The target is the bacterial large ribosomal subunit protein uL24.

Target sequence: MFIKKGDKVVVITGKDKGKVGTVIEAQPKKDRVVVEGVNIIKKHVKNSQDAPQGGIVEKEAAIHVSNVMLQDPETGKPTRVGFETRDGKKVRISKKSGKEI

Starting minibinder sequence: SEEDERLELDYLIYDALSILRNLYAERGGLSREEAFRAYEEFVEIIGDDDDEADPVFRRFLAEMNENFDAYYEDIRREFQ

The predicted pose of the binder on its target:
């Protein structure tokens, strides 16, 4: 899995198809990511010092990486990723626009 | 470079197989036909009008099509 925390991704399948978000957590051993604003679930939390009133909270749950593609920075569309070496460092390139991701 | 193209190819194949594994697990199995259809749908989703000119994407398709039965059987064995 090459998707990393901080990547902008487009959801390409499932209930959140078409949503764009930033990866806030990557789980490479599980091939899953948590994407801001995507796969929102409702969770009941009990009263505690950190949540003194408790109740229902919403948070992003992880999704399988097959549900997303990286976002092309020029067009905003989903893109495949290629690679180039620039100034002695390997960088990720959008195959759609050639722009660095 | 050839190293960069190999890396791109490896990630494409990995992504395709990850989709098949995930779907296989989610449904409690897949027939060979269902798996191949899922692969074709993945290709349609990630495809672009310029793919004919993309040697890495052409290699990806050739590798998947030539070796699909072996990949499918590896996945089946993984879940036995």
């Amino acid at each position: 899995m090459f998707i990393k925390k901080g990547d902008k991704v487009v959801v390409i399948t499932g209930k959140d198809k078409g949503k764009v978000g930033t990866v806030i957590e990557a789980q490479p051993k599980k091939d899953r990511v948590v994407v801001e604003g995507v796969n929102i679930i409702k969770k009941h939390v009990k009263n505690s010092q950190d949540a003194p009133q408790g109740g229902i909270v919403e948070k992003e749950a992880a999704i399988h990486v097959s549900n997303v593609m990286l976002q092309d920075p020029e067009t905003g569309k989903p893109t495949r990723v290629g690679f180039e070496t620039r100034d002695g460092k390997k960088v990720r390139i959008s195959k759609k626009s050639g722009k660095e991701i | 470079s050839e190293e960069d193209e190999r890396l791109e190819l490896d990630y494409l194949i990995y992504d395709a197989l990850s989709i098949l594994r995930n779907l296989y697990a989610e449904r409690g199995g897949l027939s060979r036909e269902e798996a191949f259809r899922a692969y074709e749908e993945f290709v349609e989703i990630i495809g672009d009008d310029d793919d004919e000119a993309d040697p890495v994407f052409r290699r990806f398709l050739a590798e998947m099509n030539e070796n699909f039965d072996a990949y499918y059987e590896d996945i089946r064995r993984e879940f036995q």

All structures and outcomes described here were predicted by computer, and none was measured experimentally.

## Mutant 1

Leu7Ile + Ile19Leu + Phe57His ranked far lower than the starting design, which remained the parent sequence. In the binder's first helix, Leu7 had rested against target Phe83 and Lys90, and Ile19 against target Ser66. Phe57, in the third helix, had met target Arg80. The mutant could not be placed reliably on the target, so no particular contact or edit could be blamed.

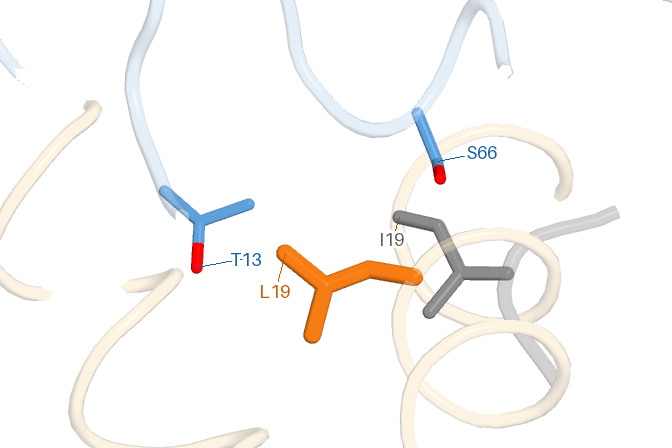
Ile19Leu is shown near target Thr13 and Ser66, with the old side chain gray, the new one orange and target residues blue. Here and below, any dashes link polar atoms that lie close in one sampled model; the text goes by what most predictions agree on, which may be fewer bonds.

## Mutant 2

Asp51Glu was predicted to be harmful. Asp51, in a binder loop, had formed a salt bridge with target Arg80, whereas glutamate found no lasting partner. Since the charge was unchanged, the extra methylene group may have carried the carboxylate out of position. Binder Glu8 also lost its packing against target Gly82 and Lys95.

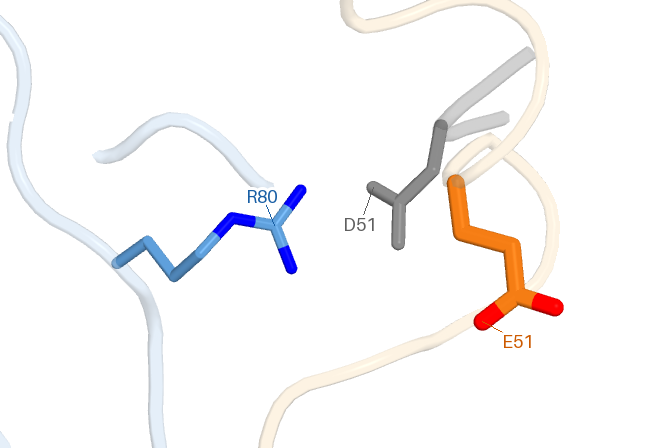
Asp51Glu is shown beside target Arg80.

## Mutant 3

Asp15Gln + Asp49Ala ranked higher and became the parent sequence. Neither aspartate had held a steady contact. Gln15, in the first helix, now hydrogen-bonded to the backbone of target Ser66 and Val68, while Ala49 in the loop stayed free. Glutamine reaches farther than aspartate and can donate hydrogen bonds, which plausibly suited this site, although the edits were not tested separately. The binder also shifted, bringing its Leu12 against target Arg80 and its Tyr14 against target His64.

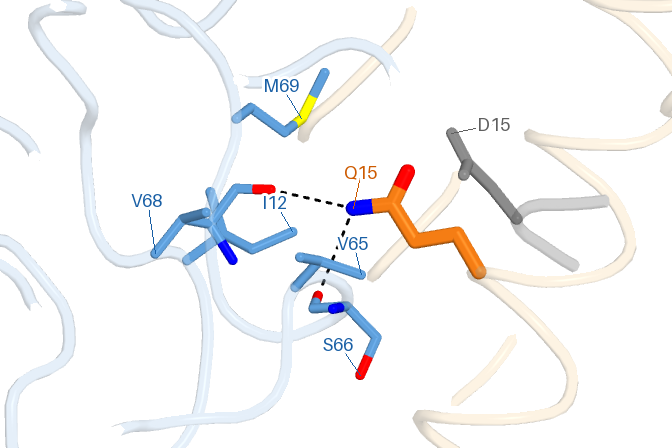
Asp15Gln is shown with target Ile12, Val65, Ser66, Val68 and Met69.

## Mutant 4

Ile19Leu, this time alone, made the design less likely to bind, by the model. Binder Ile19 had only grazed target Ile12, Thr13 and Ser66, and leucine grazed just Ser66. Moving the side-chain branch may have loosened the fit, but such faint contacts explained little.

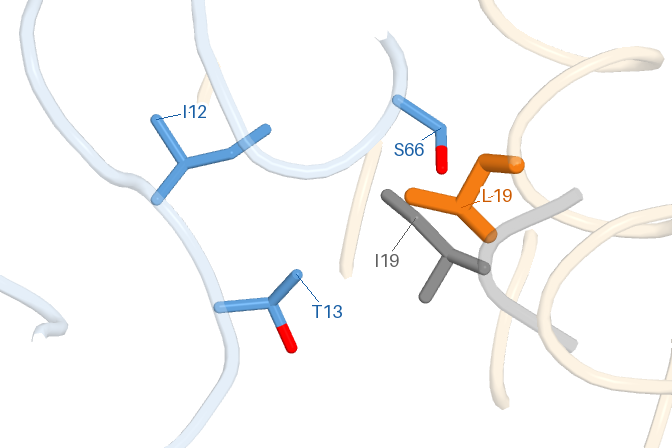
Ile19Leu is shown with target Ile12, Thr13 and Ser66.

## Mutant 5

Tyr39Phe ranked lower than the parent sequence. The edit removed a hydroxyl group from the binder's second helix. Neither residue made steady contact with the target, so the interface did not account for the result.

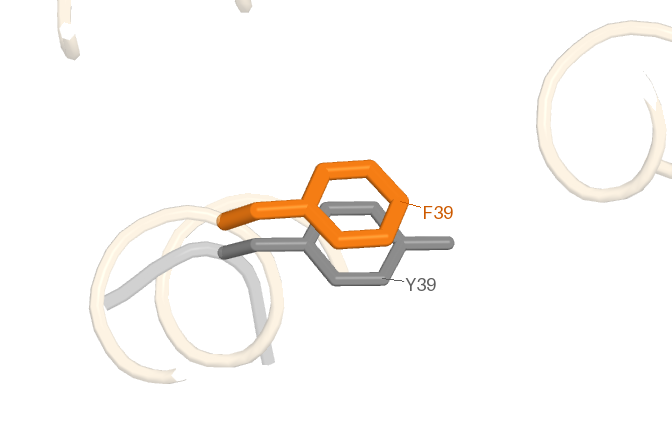
Tyr39Phe is shown with no target residue close enough to draw.

## Mutant 6

Asp4Ile was predicted to be harmful. Near the start of the first helix, Asp4 had lain against target Phe83 and formed a salt bridge with target Lys90. Isoleucine could not pair with the lysine and only brushed the aromatic ring. The edit apparently gave up a charge pair without gaining hydrophobic packing in return.

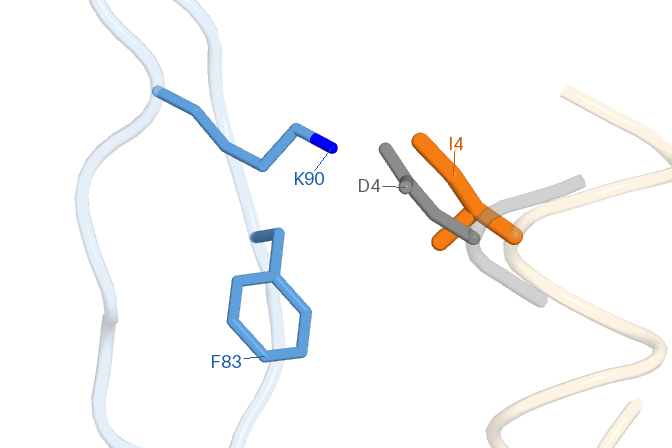
Asp4Ile is shown beside target Phe83 and Lys90.

## Mutant 7

Tyr11Leu + Asp54Met ranked lower. In the first helix, Leu11 preserved the tyrosine's contact with target Phe2. In the loop, Asp54 had formed salt bridges with target Arg80 and Lys95, but neutral methionine merely leaned on Lys95. Although new contacts appeared elsewhere, binder Tyr14 lost its hydrogen bonds to target Asp31 and His64. Either edit could have been responsible.

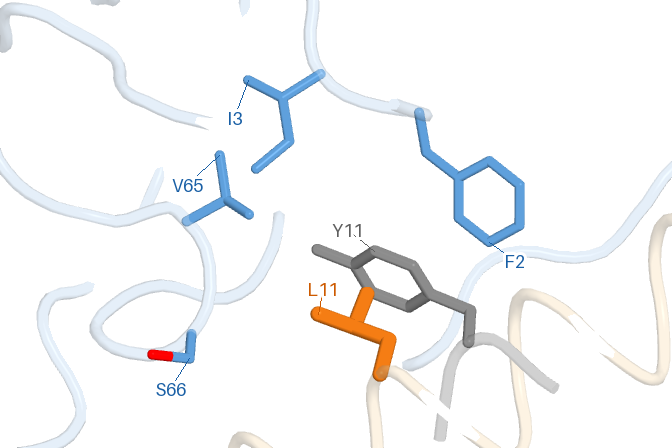
Tyr11Leu is shown with target Phe2, Ile3, Val65 and Ser66.

## Mutant 8

Leu12Pro + Ile46Leu + Asp48Tyr was far less likely to bind, by the model. Binder position 12 lost its contact with target Arg80, and proline, which lacks a backbone amide hydrogen, may have distorted the first helix. In the second helix, Tyr48 only skimmed target Lys96, where aspartate had made a salt bridge. Leu46 still met target Met69 and Arg80, making the other two edits the likelier causes.

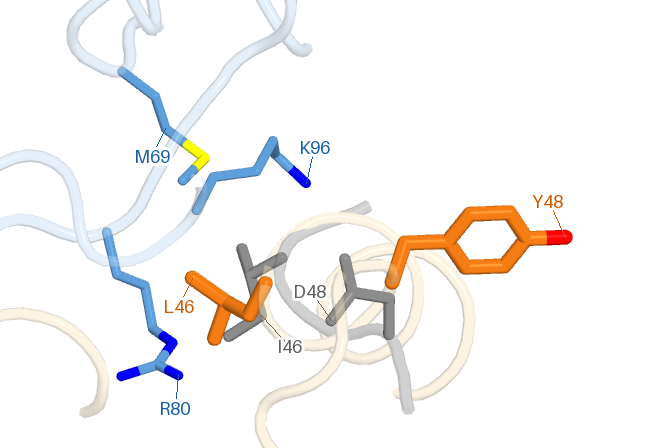
Ile46Leu and Asp48Tyr are shown with target Met69, Arg80 and Lys96.

## Mutant 9

Ile45Leu was predicted to be harmful. Both side chains reached from the second helix to target Ile12, but in the mutant the nearby binder residue Phe42 no longer did. Isoleucine's branching may have helped the two binder residues fit around Ile12 together.

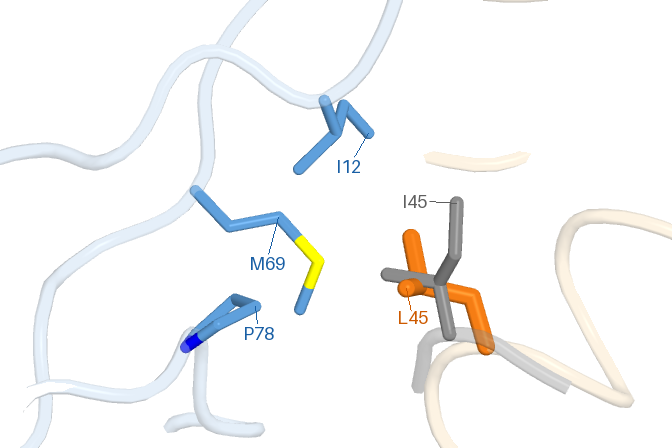
Ile45Leu is shown with target Ile12, Met69 and Pro78.

## Mutant 10

Asp4Asn + Leu7Glu + Asp50Gly ranked higher, and all three edits were carried forward. Binder Asn4 gave up the salt bridge to target Lys90 but stayed against target Phe83 and hydrogen-bonded to its backbone. Glu7, replacing a leucine that by now only grazed target Phe2, took over the Lys90 bridge and lay against Phe83. Gly50 in the loop, like the aspartate before it, had no steady partner. Relocating the acid probably freed position 4 for a new role, though no edit was isolated.

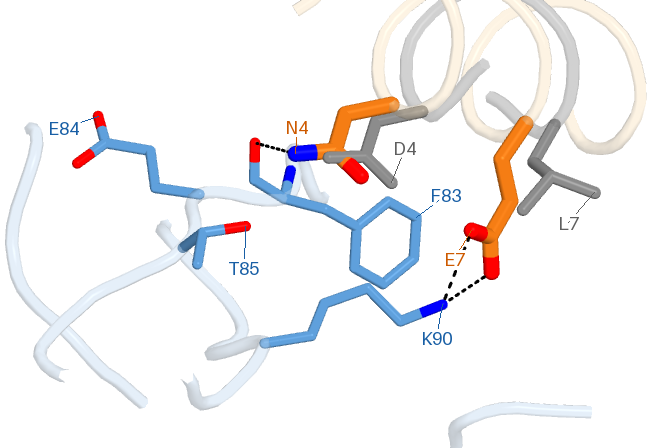
Asp4Asn and Leu7Glu are shown with target Phe83, Glu84, Thr85 and Lys90.

## Mutant 11

Ile46Leu alone was predicted to be helpful and joined the parent sequence. Like isoleucine, leucine sat against target Met69 and Arg80 and made a backbone hydrogen bond to Arg80. The differences lay nearby: binder Asp48 and Ala49 gained backbone hydrogen bonds to target Lys96 and Thr79, respectively, while binder Glu8, Asp48 and Asp51 lost salt bridges. Leucine's shape may have let the helix end and loop settle more favorably. In mutant 8, the accompanying edits had presumably masked any benefit.

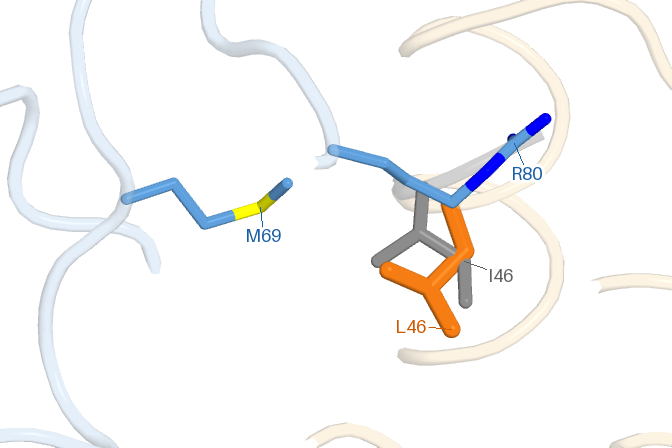
Ile46Leu is shown beside target Met69 and Arg80.

## Mutant 12

Glu8Met was predicted to be harmless, but brought no gain and was not kept. In the first helix, Glu8 had touched target Val81 and formed a salt bridge with target Lys95. Methionine instead nestled among target Phe2, Val81 and Phe83. This hydrophobic packing seemed to offset the loss of the bridge and of binder Asn4's hydrogen bond.

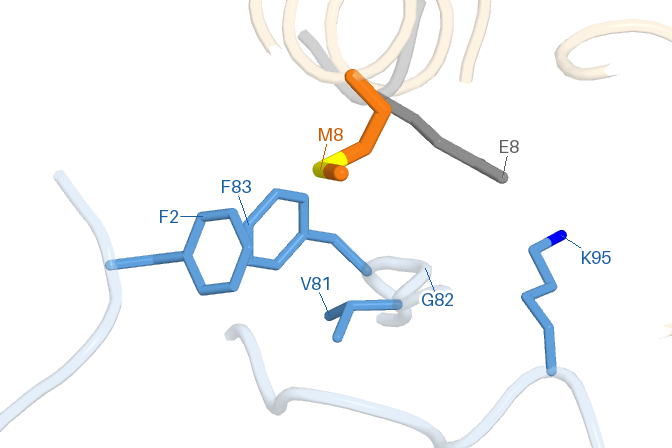
Glu8Met is shown with target Phe2, Val81, Gly82, Phe83 and Lys95.

## Mutant 13

Ile45Leu + Asp54Leu ranked far lower. Binder Leu45 touched target Met69 as well as Ile12, but Leu54 could not sustain the loop's salt bridge with target Lys95. Binder Gln15 also lost its hydrogen bond to target Ser66. Ile45Leu had already been unfavorable in an earlier parent sequence, and removing the acid may have compounded the damage.

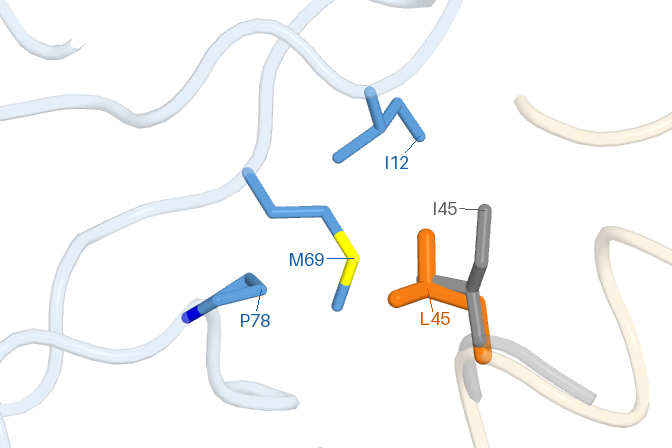
Ile45Leu is shown near target Ile12, Met69 and Pro78.

## Mutant 14

Gln15Glu + Ile45Ala + Phe57Leu was predicted to be very harmful. Binder Glu15 stayed against target Ser66 but lost the hydrogen bonds to the target backbone, as might be expected when a carboxylate replaces an amide donor. The smaller Ala45 scarcely reached target Ile12, and Leu57 had little hold on target Arg80. Each edit thinned the interface, so all may have contributed.

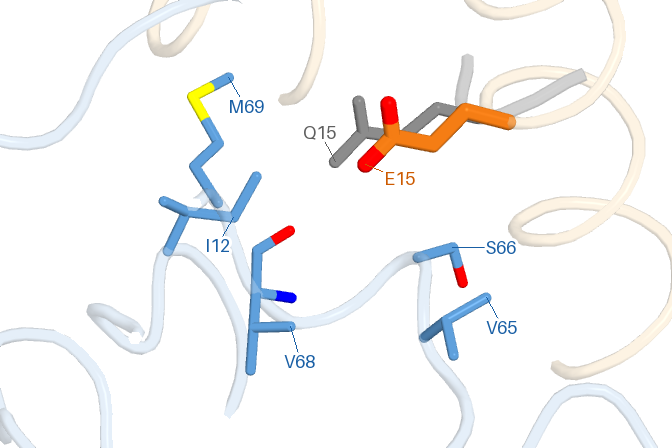
Gln15Glu is shown with target Ile12, Val65, Ser66, Val68 and Met69.

## Mutant 15

Asn4Gln + Ala49Arg + Phe57Met was less likely to bind, by the model. Binder Gln4 and Met57 retained the contacts with target Phe83 and Arg80, respectively. Arg49, however, lost alanine's backbone hydrogen bonds with target Thr79 and Arg80, perhaps because a long, positive side chain fitted poorly beside another arginine. Binder Glu7 also parted from target Phe83 and Lys90, offering another explanation.

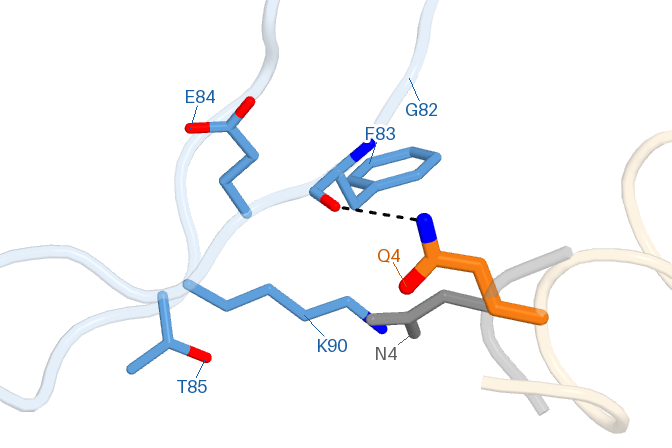
Asn4Gln is shown with target Gly82, Phe83, Glu84, Thr85 and Lys90.

## Mutant 16

Glu7Asp ranked about level with the parent sequence, which was retained. The shorter acid still touched target Phe83 and paired with target Lys90. Binder Asn4 lost its hydrogen bond, while binder Glu3 gained a bridge to Lys90. At position 7, charge appeared to matter more than length.

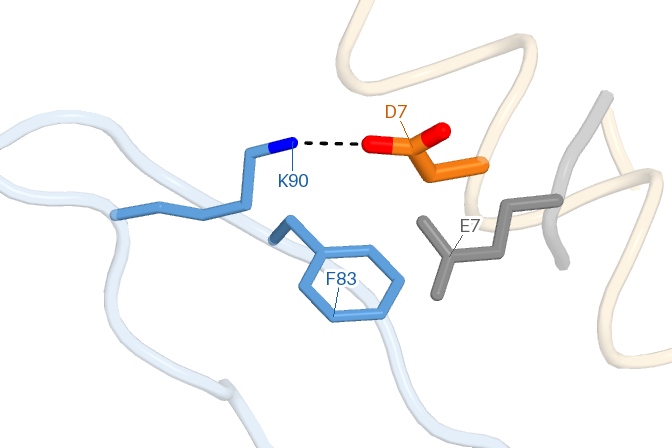
Glu7Asp is shown beside target Phe83 and Lys90.

## Mutant 17

Gln15His + Ala49Asp ranked far lower. Binder His15 kept the hydrogen bond to the backbone of target Ser66 but not that to Val68, possibly because a rigid ring could not mimic the flexible amide. Restoring aspartate at binder position 49 removed that residue's contacts with target Thr79 and Arg80. New salt bridges from binder Asp51 and Asp54 to Arg80 evidently did not compensate.

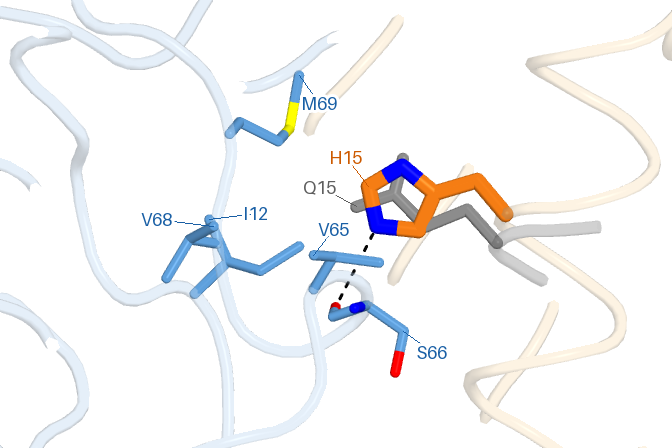
Gln15His is shown with target Ile12, Val65, Ser66, Val68 and Met69.

## Mutant 18

Gln15Val + Ala49Tyr was predicted to be strongly harmful. Binder Val15 touched target Ser66, but its side chain could not form hydrogen bonds. Tyr49 lay against target Ile12, Met69 and Pro78 instead of bonding to Thr79 and Arg80, and binder Phe42 lost contact with Ile12. Added bulk seemed a poor substitute for hydrogen bonds, although each edit's share remained unknown.

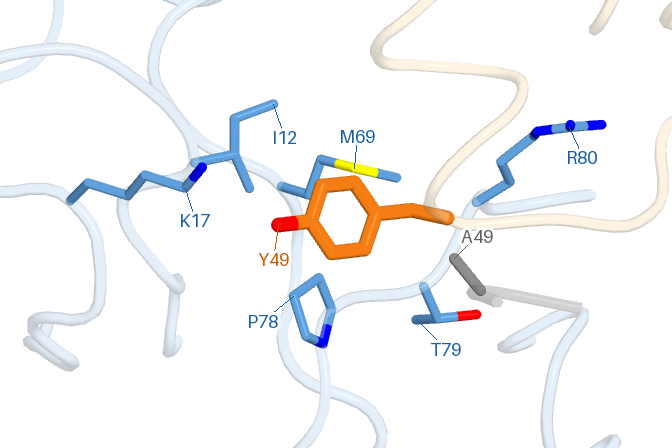
Ala49Tyr is shown with target Ile12, Lys17, Met69, Pro78, Thr79 and Arg80.

## The resulting design

The best design was mutant 11, which ranked far higher than the start and carried Asp4Asn + Leu7Glu + Asp15Gln + Ile46Leu + Asp49Ala + Asp50Gly. Its interface was predicted with confidence.

Final sequence: SEENEREELDYLIYQALSILRNLYAERGGLSREEAFRAYEEFVEILGDAGDEADPVFRRFLAEMNENFDAYYEDIRREFQ

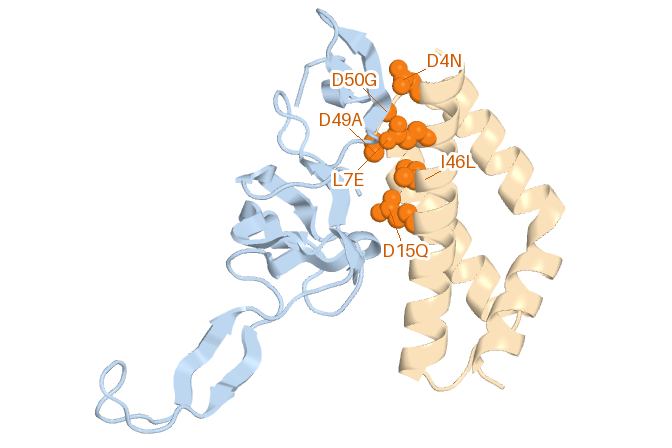
The whole complex is shown with the target pale blue, the binder pale orange and the side chains that differ from the start as orange spheres.

Along the binder's first helix, the predictions favored amides able to reach the target backbone: Gln15 at Ser66 and Val68, and, less decisively, Asn4 at Phe83. They also favored an acid facing target Lys90, supplied about equally well by glutamate or aspartate at position 7. Position 8 accepted either glutamate or methionine. Binder Tyr11 covered target Phe2, and Tyr14 hydrogen-bonded to target Asp31 and His64.

In the second helix, the predictions favored particular hydrophobic shapes: isoleucine at 45, alongside Phe42 on target Ile12, and leucine at 46 on target Met69 and Arg80. Beyond it, the best design had a small Ala49 close to target Thr79, Asp54 paired with target Lys95, and Phe57 against Arg80.

The changes to avoid, by the model, included a hydrophobic replacement for Asp4 and the seemingly mild Ile19Leu, Tyr39Phe, Ile45Leu and Asp51Glu. Designs also ranked lower with proline in the first helix, a replacement for Gln15 or Phe57, a bulky or charged residue at 49, or no acid at 54, although that evidence came only from combined edits.